# A two-helix minibinder interface on a bacterial rhodanese domain

A glycine at the centre of a three-glycine loop marks this site on a bacterial rhodanese domain-containing protein. With no side chain, it offers only backbone to a partner. A 68-residue minibinder lays two helices across this loop, a second loop and a neighbouring target helix.

Target sequence: MIKTAGELIAEAQTQINCVDLVSAKTLYENAENPVIIDVREAKNAEKSKLKDSINISRGLIEMKIAKHCPDSETLILTHCGGGGRASLAALTLQKMGYTNVHAITATFDDIKNAFG

Starting binder: SNLTPAQRLRRNERDAMRVYDVVKGLPLAEQRMILSDVKRFYAHEGDYEMAEAMRKVVDAVKAAEAAQ

A model of the two together, with the target as the first chain:
């Protein structure tokens, strides 16, 4: 039986740190060198993105993240359009050895409004 | 789709229960949070029928949570 997207996202969320907007903003403001990774496709980020975020498509995280985050303890906040891809990316980052990863489980519109 | 509306509903309800099975051993508040996030994922992707199936499961967990 093939697992559905919803099942895979739920499984990831049991293994990662999910945060709402209030918690995400608190983490971001209190960190010395926080990084926000927008895991949407480039065309979405070209239309609208958080000014300080780095866009890396979810499918390219493993190949590109070390250039941006060479320190395993860097606070990394992942986001996408609705939280699913952000959750999958956060799990991958944890498997790679990043120890301070949080997935923002909110819509991009809400994240944009909260972070600017 | 090749499925009738009734067949799609039955599939979506089955798939929503499979998501629930992933979280059913967790505290109810955590179940509700994760199920709500999956519902939002489907809504954001434009699968509103699947999001509705998820909403029914979320509502059942909310009711169980309120009854504690």
């Amino acid at each position: 039986m093939i697992k559905t997207a919803g099942e895979l996202i739920a499984e990831a969320q049991t293994q990662i740190n999910c945060v709402d907007l209030v918690s995400a903003k608190t983490l971001y403001e209190n960190a010395e060198n926080p990084v926000i990774i927008d895991v949407r496709e480039a065309k979405n980020a070209e239309k609208s993105k958080l000014k300080d975020s780095i866009n890396i498509s979810r499918g390219l995280i493993e190949m590109k993240i070390a250039k941006h985050c060479p320190d395993s303890e860097t606070l990394i906040l992942t986001h996408c359009g609705g939280g699913g891809r952000a959750s999958l990316a956060a799990l991958t980052l944890q498997k790679m050895g990043y120890t301070n990863v949080h997935a923002i489980t909110a819509t991009f519109d809400d994240i944009k409004n909260a972070f600017g | 789709s090749n499925l009738t509306p009734a067949q799609r509903l039955r599939r979506n309800e089955r798939d929503a229960m499979r998501v629930y099975d992933v979280v059913k051993g967790l505290p109810l508040a955590e179940q509700r949070m994760i199920l709500s996030d999956v519902k939002r994922f489907y809504a954001h992707e434009g699968d509103y029928e699947m999001a509705e199936a998820m909403r029914k499961v979320v509502d059942a967990v909310k009711a169980a949570e309120a009854a504690q």

All structures, and all verdicts on whether binding rises, falls or holds, are computed rather than measured. Each mutant is made from, and compared with, the parent sequence, meaning the best design so far. Replacements are always in the binder.

## The target helix and the Thr105 edge

The Val22→Leu mutant is predicted to bind less strongly than the parent sequence. Valine, on binder helix 1, rests against target Ala10 and Glu11, whereas leucine lies against Glu7. The longer side chain seems to fit the original spot poorly.

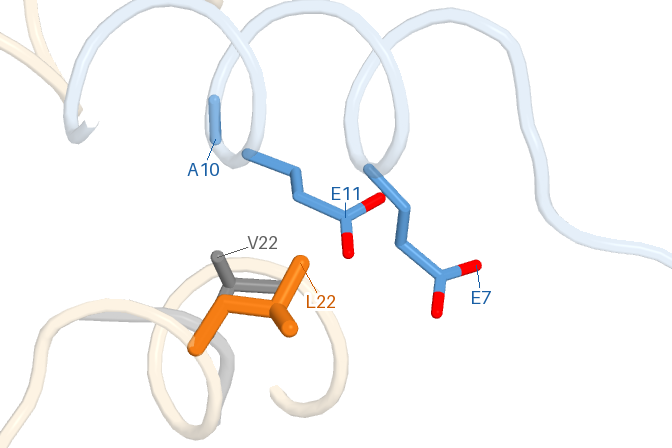
Val22→Leu near target Glu7, Ala10 and Glu11, with the old side chain gray, the new one orange and target residues blue. Dashes in these pictures mark polar contacts in a single prediction; the text counts only contacts that most of the models share.

With Asp37→Tyr, the binder is expected to grip the target far worse. Aspartate, on helix 2, contacts target Gln13 and hydrogen-bonds to Thr105. The mutant cannot be placed reliably, but an aromatic ring may be too bulky for this polar spot.

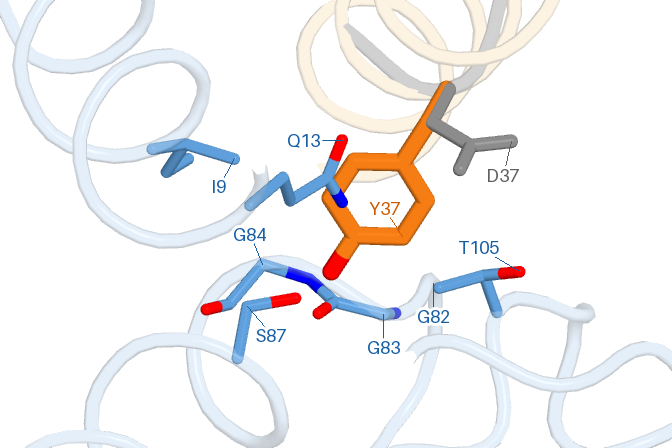
Asp37→Tyr laid onto the parent's pose, near target Gln13, Gly82 to Gly84 and Thr105.

Compared with the parent sequence, the binder carrying Val22→Ala shows a loss of predicted affinity. Alanine only grazes target Ala10, Glu11 and Thr14, and is probably too short to supply valine's packing. Binder Arg18 also loses its hydrogen bond to the backbone of target Ile2.

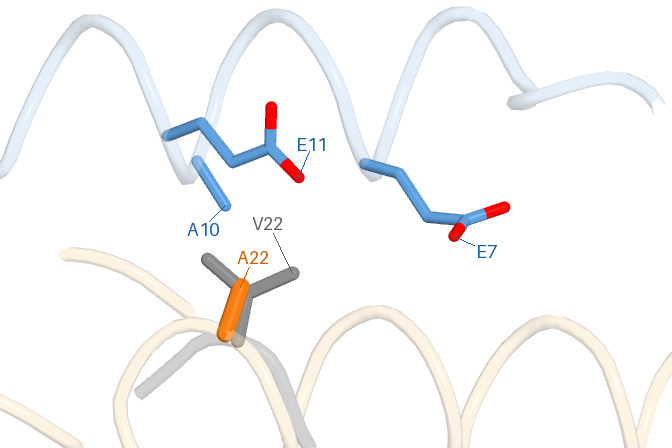
Val22→Ala near target Glu7, Ala10 and Glu11.

Asp37→Leu leaves a much weaker binder in the prediction. No dependable pose emerges. Leucine cannot reproduce the hydrogen bond to target Thr105, and its hydrophobic bulk may sit badly beside Gln13.

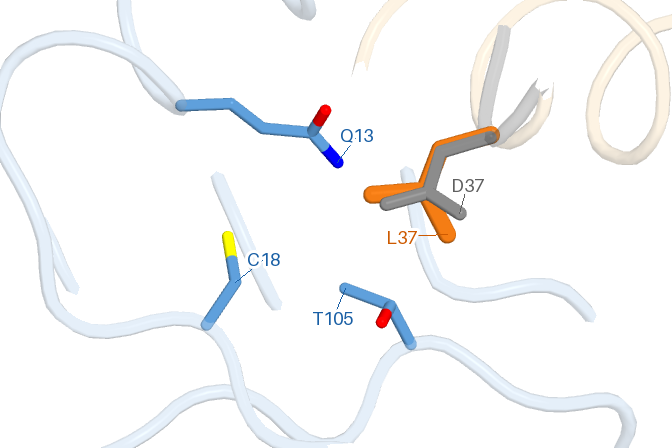
Asp37→Leu laid onto the parent's pose, near target Gln13, Cys18 and Thr105.

The Asp37→Gly mutant is computed to bind about as strongly as the parent sequence. Glycine makes no lasting contact, and binder Arg40 loses its bond to the target Gly82 backbone, while binder Ile34 gains packing against target Thr14. The Thr105 hydrogen bond thus looks dispensable, which points to bulk as the trouble with tyrosine and leucine.

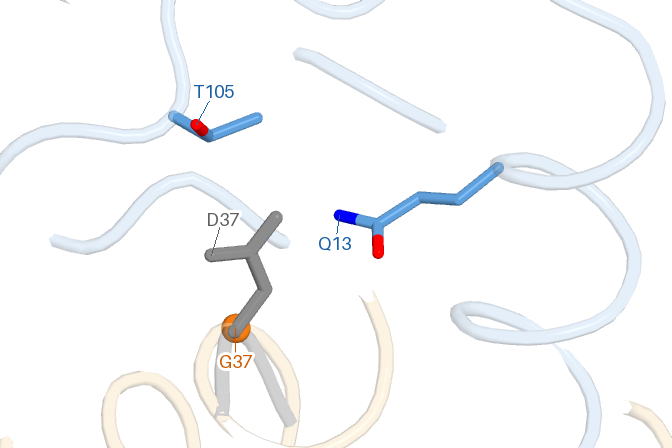
Asp37→Gly near target Gln13 and Thr105.

With Ile34→Leu, the modelled grip on the target is worse. Isoleucine, on helix 2, covers target Ala10 and Gln13, but leucine keeps only Gln13, and binder Arg40 loses its bond to target Gly82. Branching close to the backbone may be what brings the side chain against Ala10.

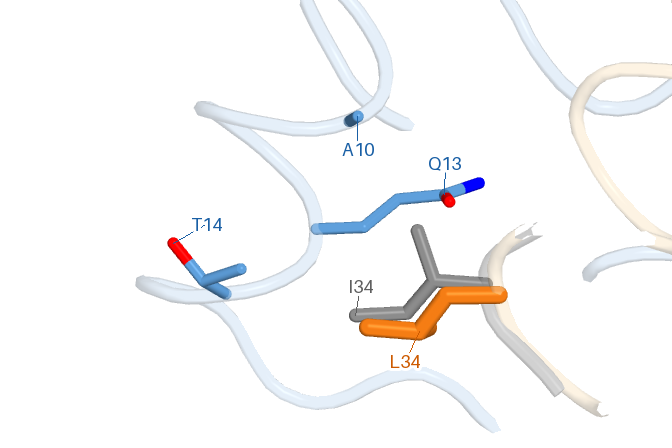
Ile34→Leu near target Ala10, Gln13 and Thr14.

Relative to the parent sequence, the binder carrying Asp15→Pro and Asp37→Pro shows a large loss of predicted affinity. Position 15, on helix 1, gives up its contact with target Thr4, and position 37 retains only packing against Thr105. Binder Val38 picks up target Ile9, but binder Arg18 loses its bond to target Ile2. Proline lacks the backbone hydrogen that helices rely on, so either replacement could be responsible.

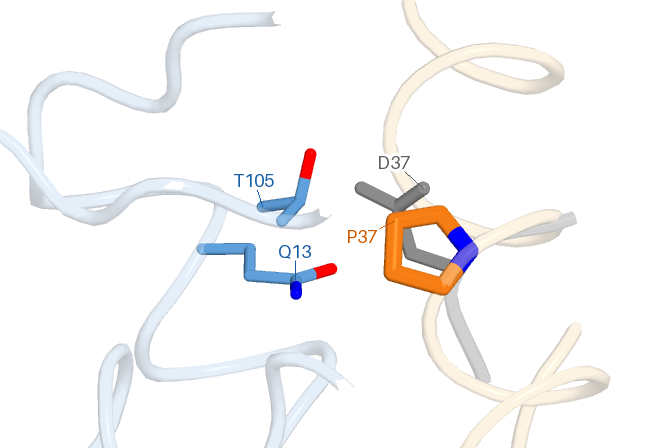
Asp37→Pro near target Gln13 and Thr105.

## The glycine loop

His44→Trp is predicted to leave a far weaker binder. Histidine, on helix 2, lies against target Gly81 and Gly82, and the mutant has no trustworthy placement. The larger indole ring may not fit so close to the loop's backbone.

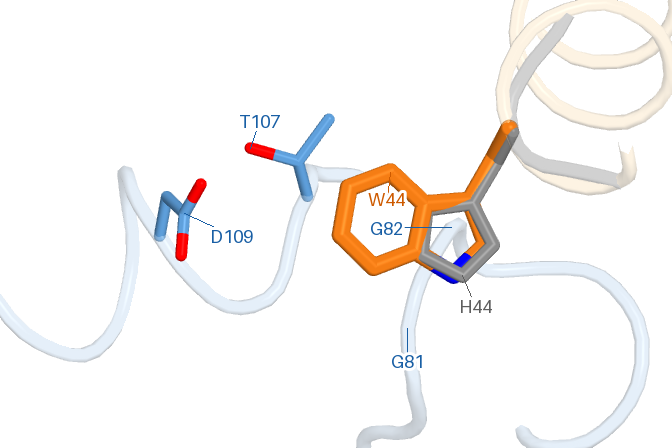
His44→Trp laid onto the parent's pose, near target Gly81, Gly82, Thr107 and Asp109.

The Arg40→Ser mutant is expected to bind far less strongly than the parent sequence. Arginine reaches from helix 2 to hydrogen-bond with the backbone of target Gly82 and Thr105, and leans on Thr107. The mutant's pose is uncertain, but serine is probably too short to span that gap.

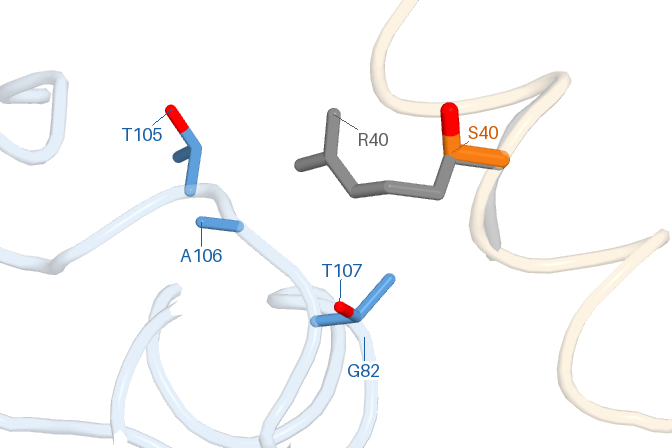
Arg40→Ser laid onto the parent's pose, near target Gly82 and Thr105 to Thr107.

## The target's N-terminus, its helix and the periphery

With Ile34→Asn, the binder holds the target less well in the model. Asparagine merely brushes target Gln13 and Thr14 and leaves Ala10. A polar amide is presumably a poor partner for that alanine's methyl group.

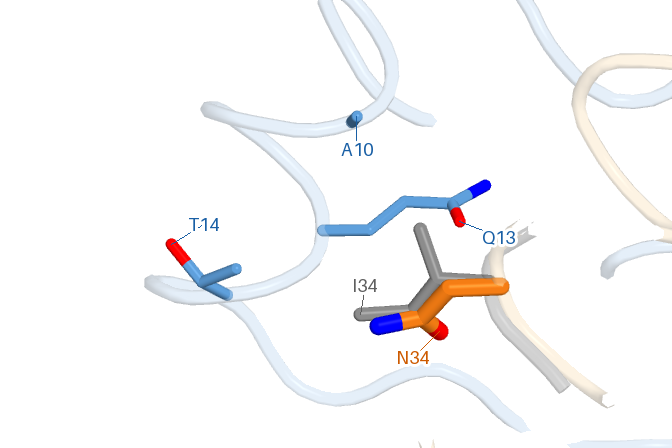
Ile34→Asn near target Ala10, Gln13 and Thr14.

Against the parent sequence, the binder carrying Gln7→Glu shows a steep drop in computed affinity. This helix 1 glutamine has no persistent target contact, and the mutant yields no reliable pose. The replacement adds negative charge, but the contacts do not explain the result.

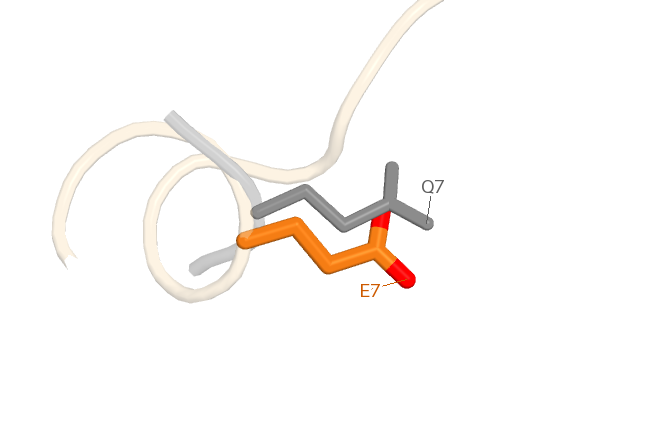
Gln7→Glu laid onto the parent's pose, with no target residue close enough to draw.

Val22→His leaves a binder predicted to be about equally good. Histidine lets go of target Ala10 but keeps Glu11, and both touches and hydrogen-bonds to Glu7. This polar contact may offset the losses, which include the bond from binder Arg18 to target Ile2.

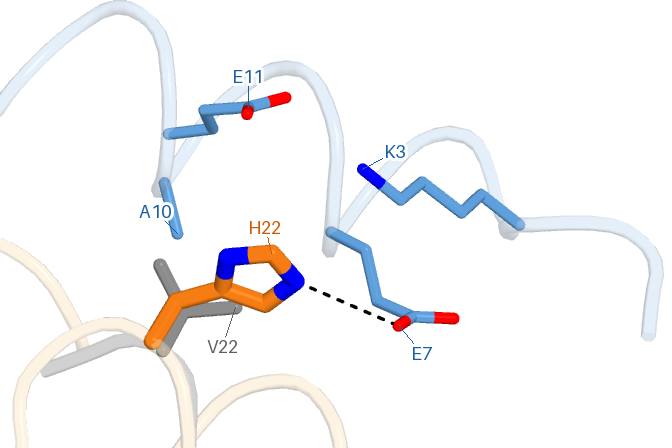
Val22→His near target Lys3, Glu7, Ala10 and Glu11.

The Arg18→Leu mutant is modelled as binding much less strongly than the parent sequence. Arginine, on helix 1, lies along target Met1 and Glu7, forms a salt bridge with Glu7 and bonds to the Ile2 backbone. The mutant cannot be placed with confidence, perhaps because leucine brings neither reach nor polarity to this corner.

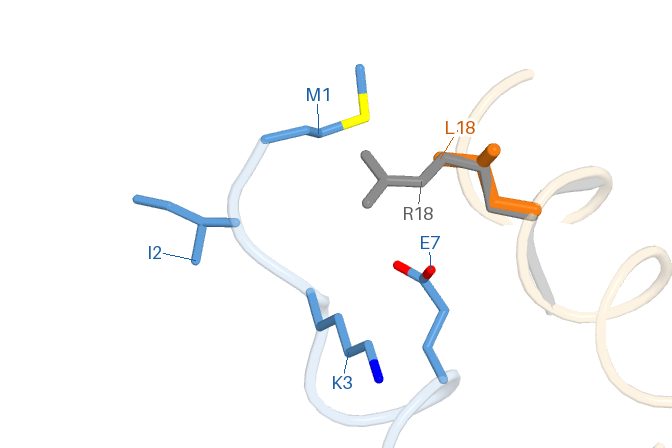
Arg18→Leu laid onto the parent's pose, near target Met1, Ile2, Lys3 and Glu7.

With Glu30→Lys, the binder is predicted to grip the target better, and this mutant replaces the starting design as the parent sequence. Glutamate, on helix 2, makes no stable contact, and lysine only skims target Gln13. So light a touch explains little, though the charge reversal may suit the acidic residues of the target helix.

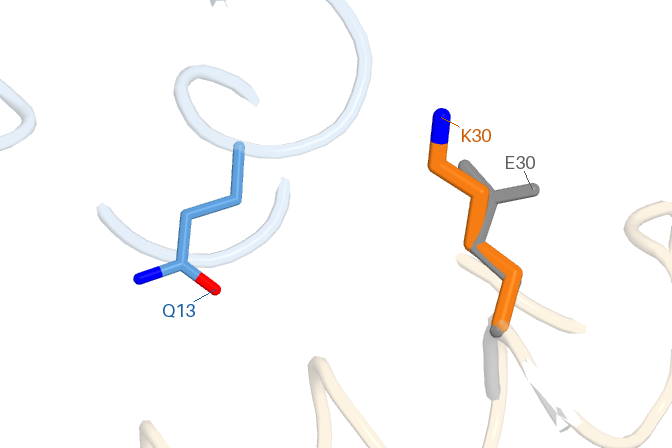
Glu30→Lys near target Gln13.

## The two target loops and the polar flanks

Compared with the new parent sequence, the binder carrying Ile34→Val and Arg40→Lys shows essentially no change in predicted affinity, and neither replacement is kept. Valine, branched like isoleucine, preserves the contacts with target Ala10 and Gln13. Arginine in this parent bonds to the target Thr105 backbone and rests on Thr107, whereas lysine scarcely reaches Thr105. Arginine itself therefore seems unnecessary, at least in this pairing.

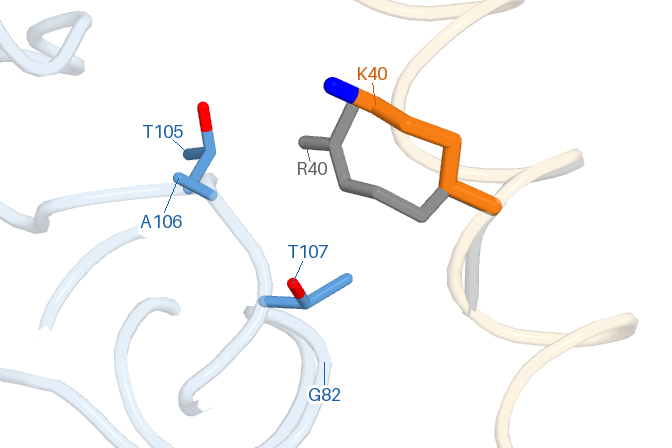
Arg40→Lys near target Gly82 and Thr105 to Thr107.

Arg40→Gln with Phe41→Asn gives a stronger predicted binder, and both replacements pass into the parent sequence. Glutamine keeps the contacts with target Thr105 and Thr107 and adds a bond to the Gly82 backbone. Phenylalanine lies against target Ala5 and Ile9, while asparagine touches Ile9 and Gly82 and bonds to the Gly84 backbone. Binder Asp37 also regains its bond to target Thr105, and binder Glu45 forms a salt bridge with target Arg85. Amides plausibly suit the exposed backbone of a glycine loop, but neither replacement can be credited alone.

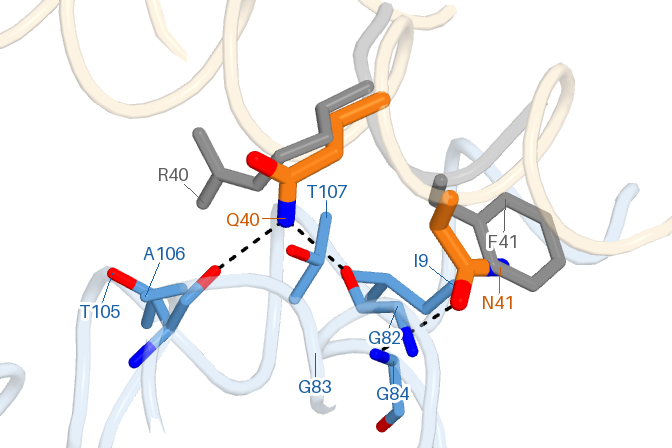
Arg40→Gln and Phe41→Asn near target Ile9, Gly82 to Gly84 and Thr105 to Thr107.

The Arg18→Tyr mutant is expected to bind about as strongly as the parent sequence, so arginine stays. In this parent, arginine simply lies against target Glu7, and tyrosine does likewise. A long side chain with a polar tip may be enough here.

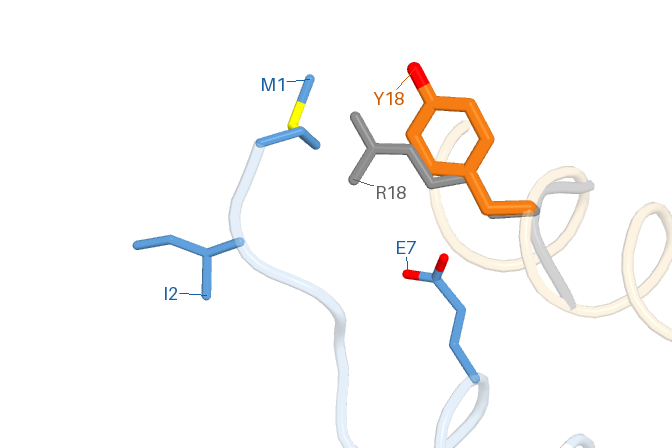
Arg18→Tyr near target Met1, Ile2 and Glu7.

With Asp37→Asn, the computed grip improves, and the replacement is kept. Asparagine still contacts target Gln13 and Thr105, but hydrogen-bonds to Gln13 instead of Thr105. It matches aspartate in size, carries no charge and can donate a hydrogen bond, which may suit this apparently tight spot.

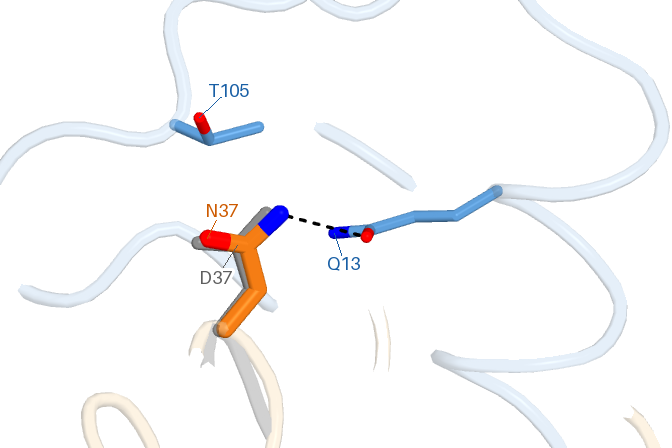
Asp37→Asn near target Gln13 and Thr105.

## The whole interface

The best design carries Glu30→Lys, Asp37→Asn, Arg40→Gln and Phe41→Asn. It is predicted to bind far better than the starting binder, and its interface is modelled with confidence.

Final binder: SNLTPAQRLRRNERDAMRVYDVVKGLPLAKQRMILSNVKQNYAHEGDYEMAEAMRKVVDAVKAAEAAQ

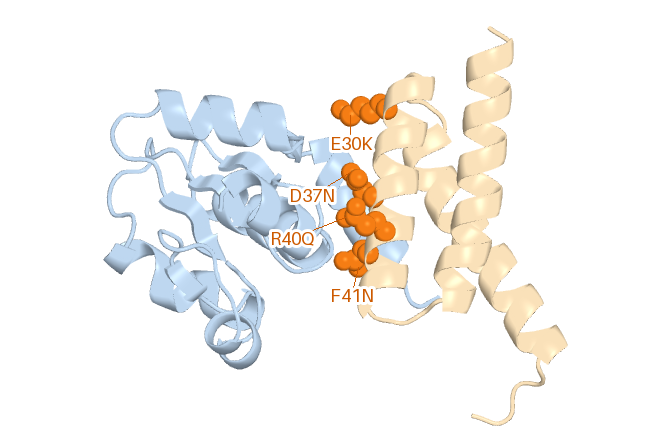
The final complex, with the target pale blue, the binder pale orange and side chains that differ from the start as orange spheres.

Along the target helix, the predictions favor compact, branched hydrophobic side chains. Binder Val19, Val22, Ile34 and Val38 cover the face around target Gly6 and Ala10, and binder Tyr42 bonds to the Gly6 backbone. Histidine is tolerated at position 22, as is valine at 34 alongside Lys40. Binder position 18 appears to need a long, polar-tipped residue facing target Glu7, and lysine is preferred to glutamate at 30.

Toward the loops, the predictions favor neutral amides in the binder: Asn37 beside target Gln13, and the Gln40 and Asn41 pair bonding to target backbone. Binder His44 lies on the glycines, and Glu45 pairs with target Arg85. The models disfavor bulky hydrophobic residues at binder position 37, leucine or alanine at 22, leucine or asparagine at 34, leucine at 18, serine at 40, tryptophan at 44, glutamate at 7 and the pair of prolines within the helices.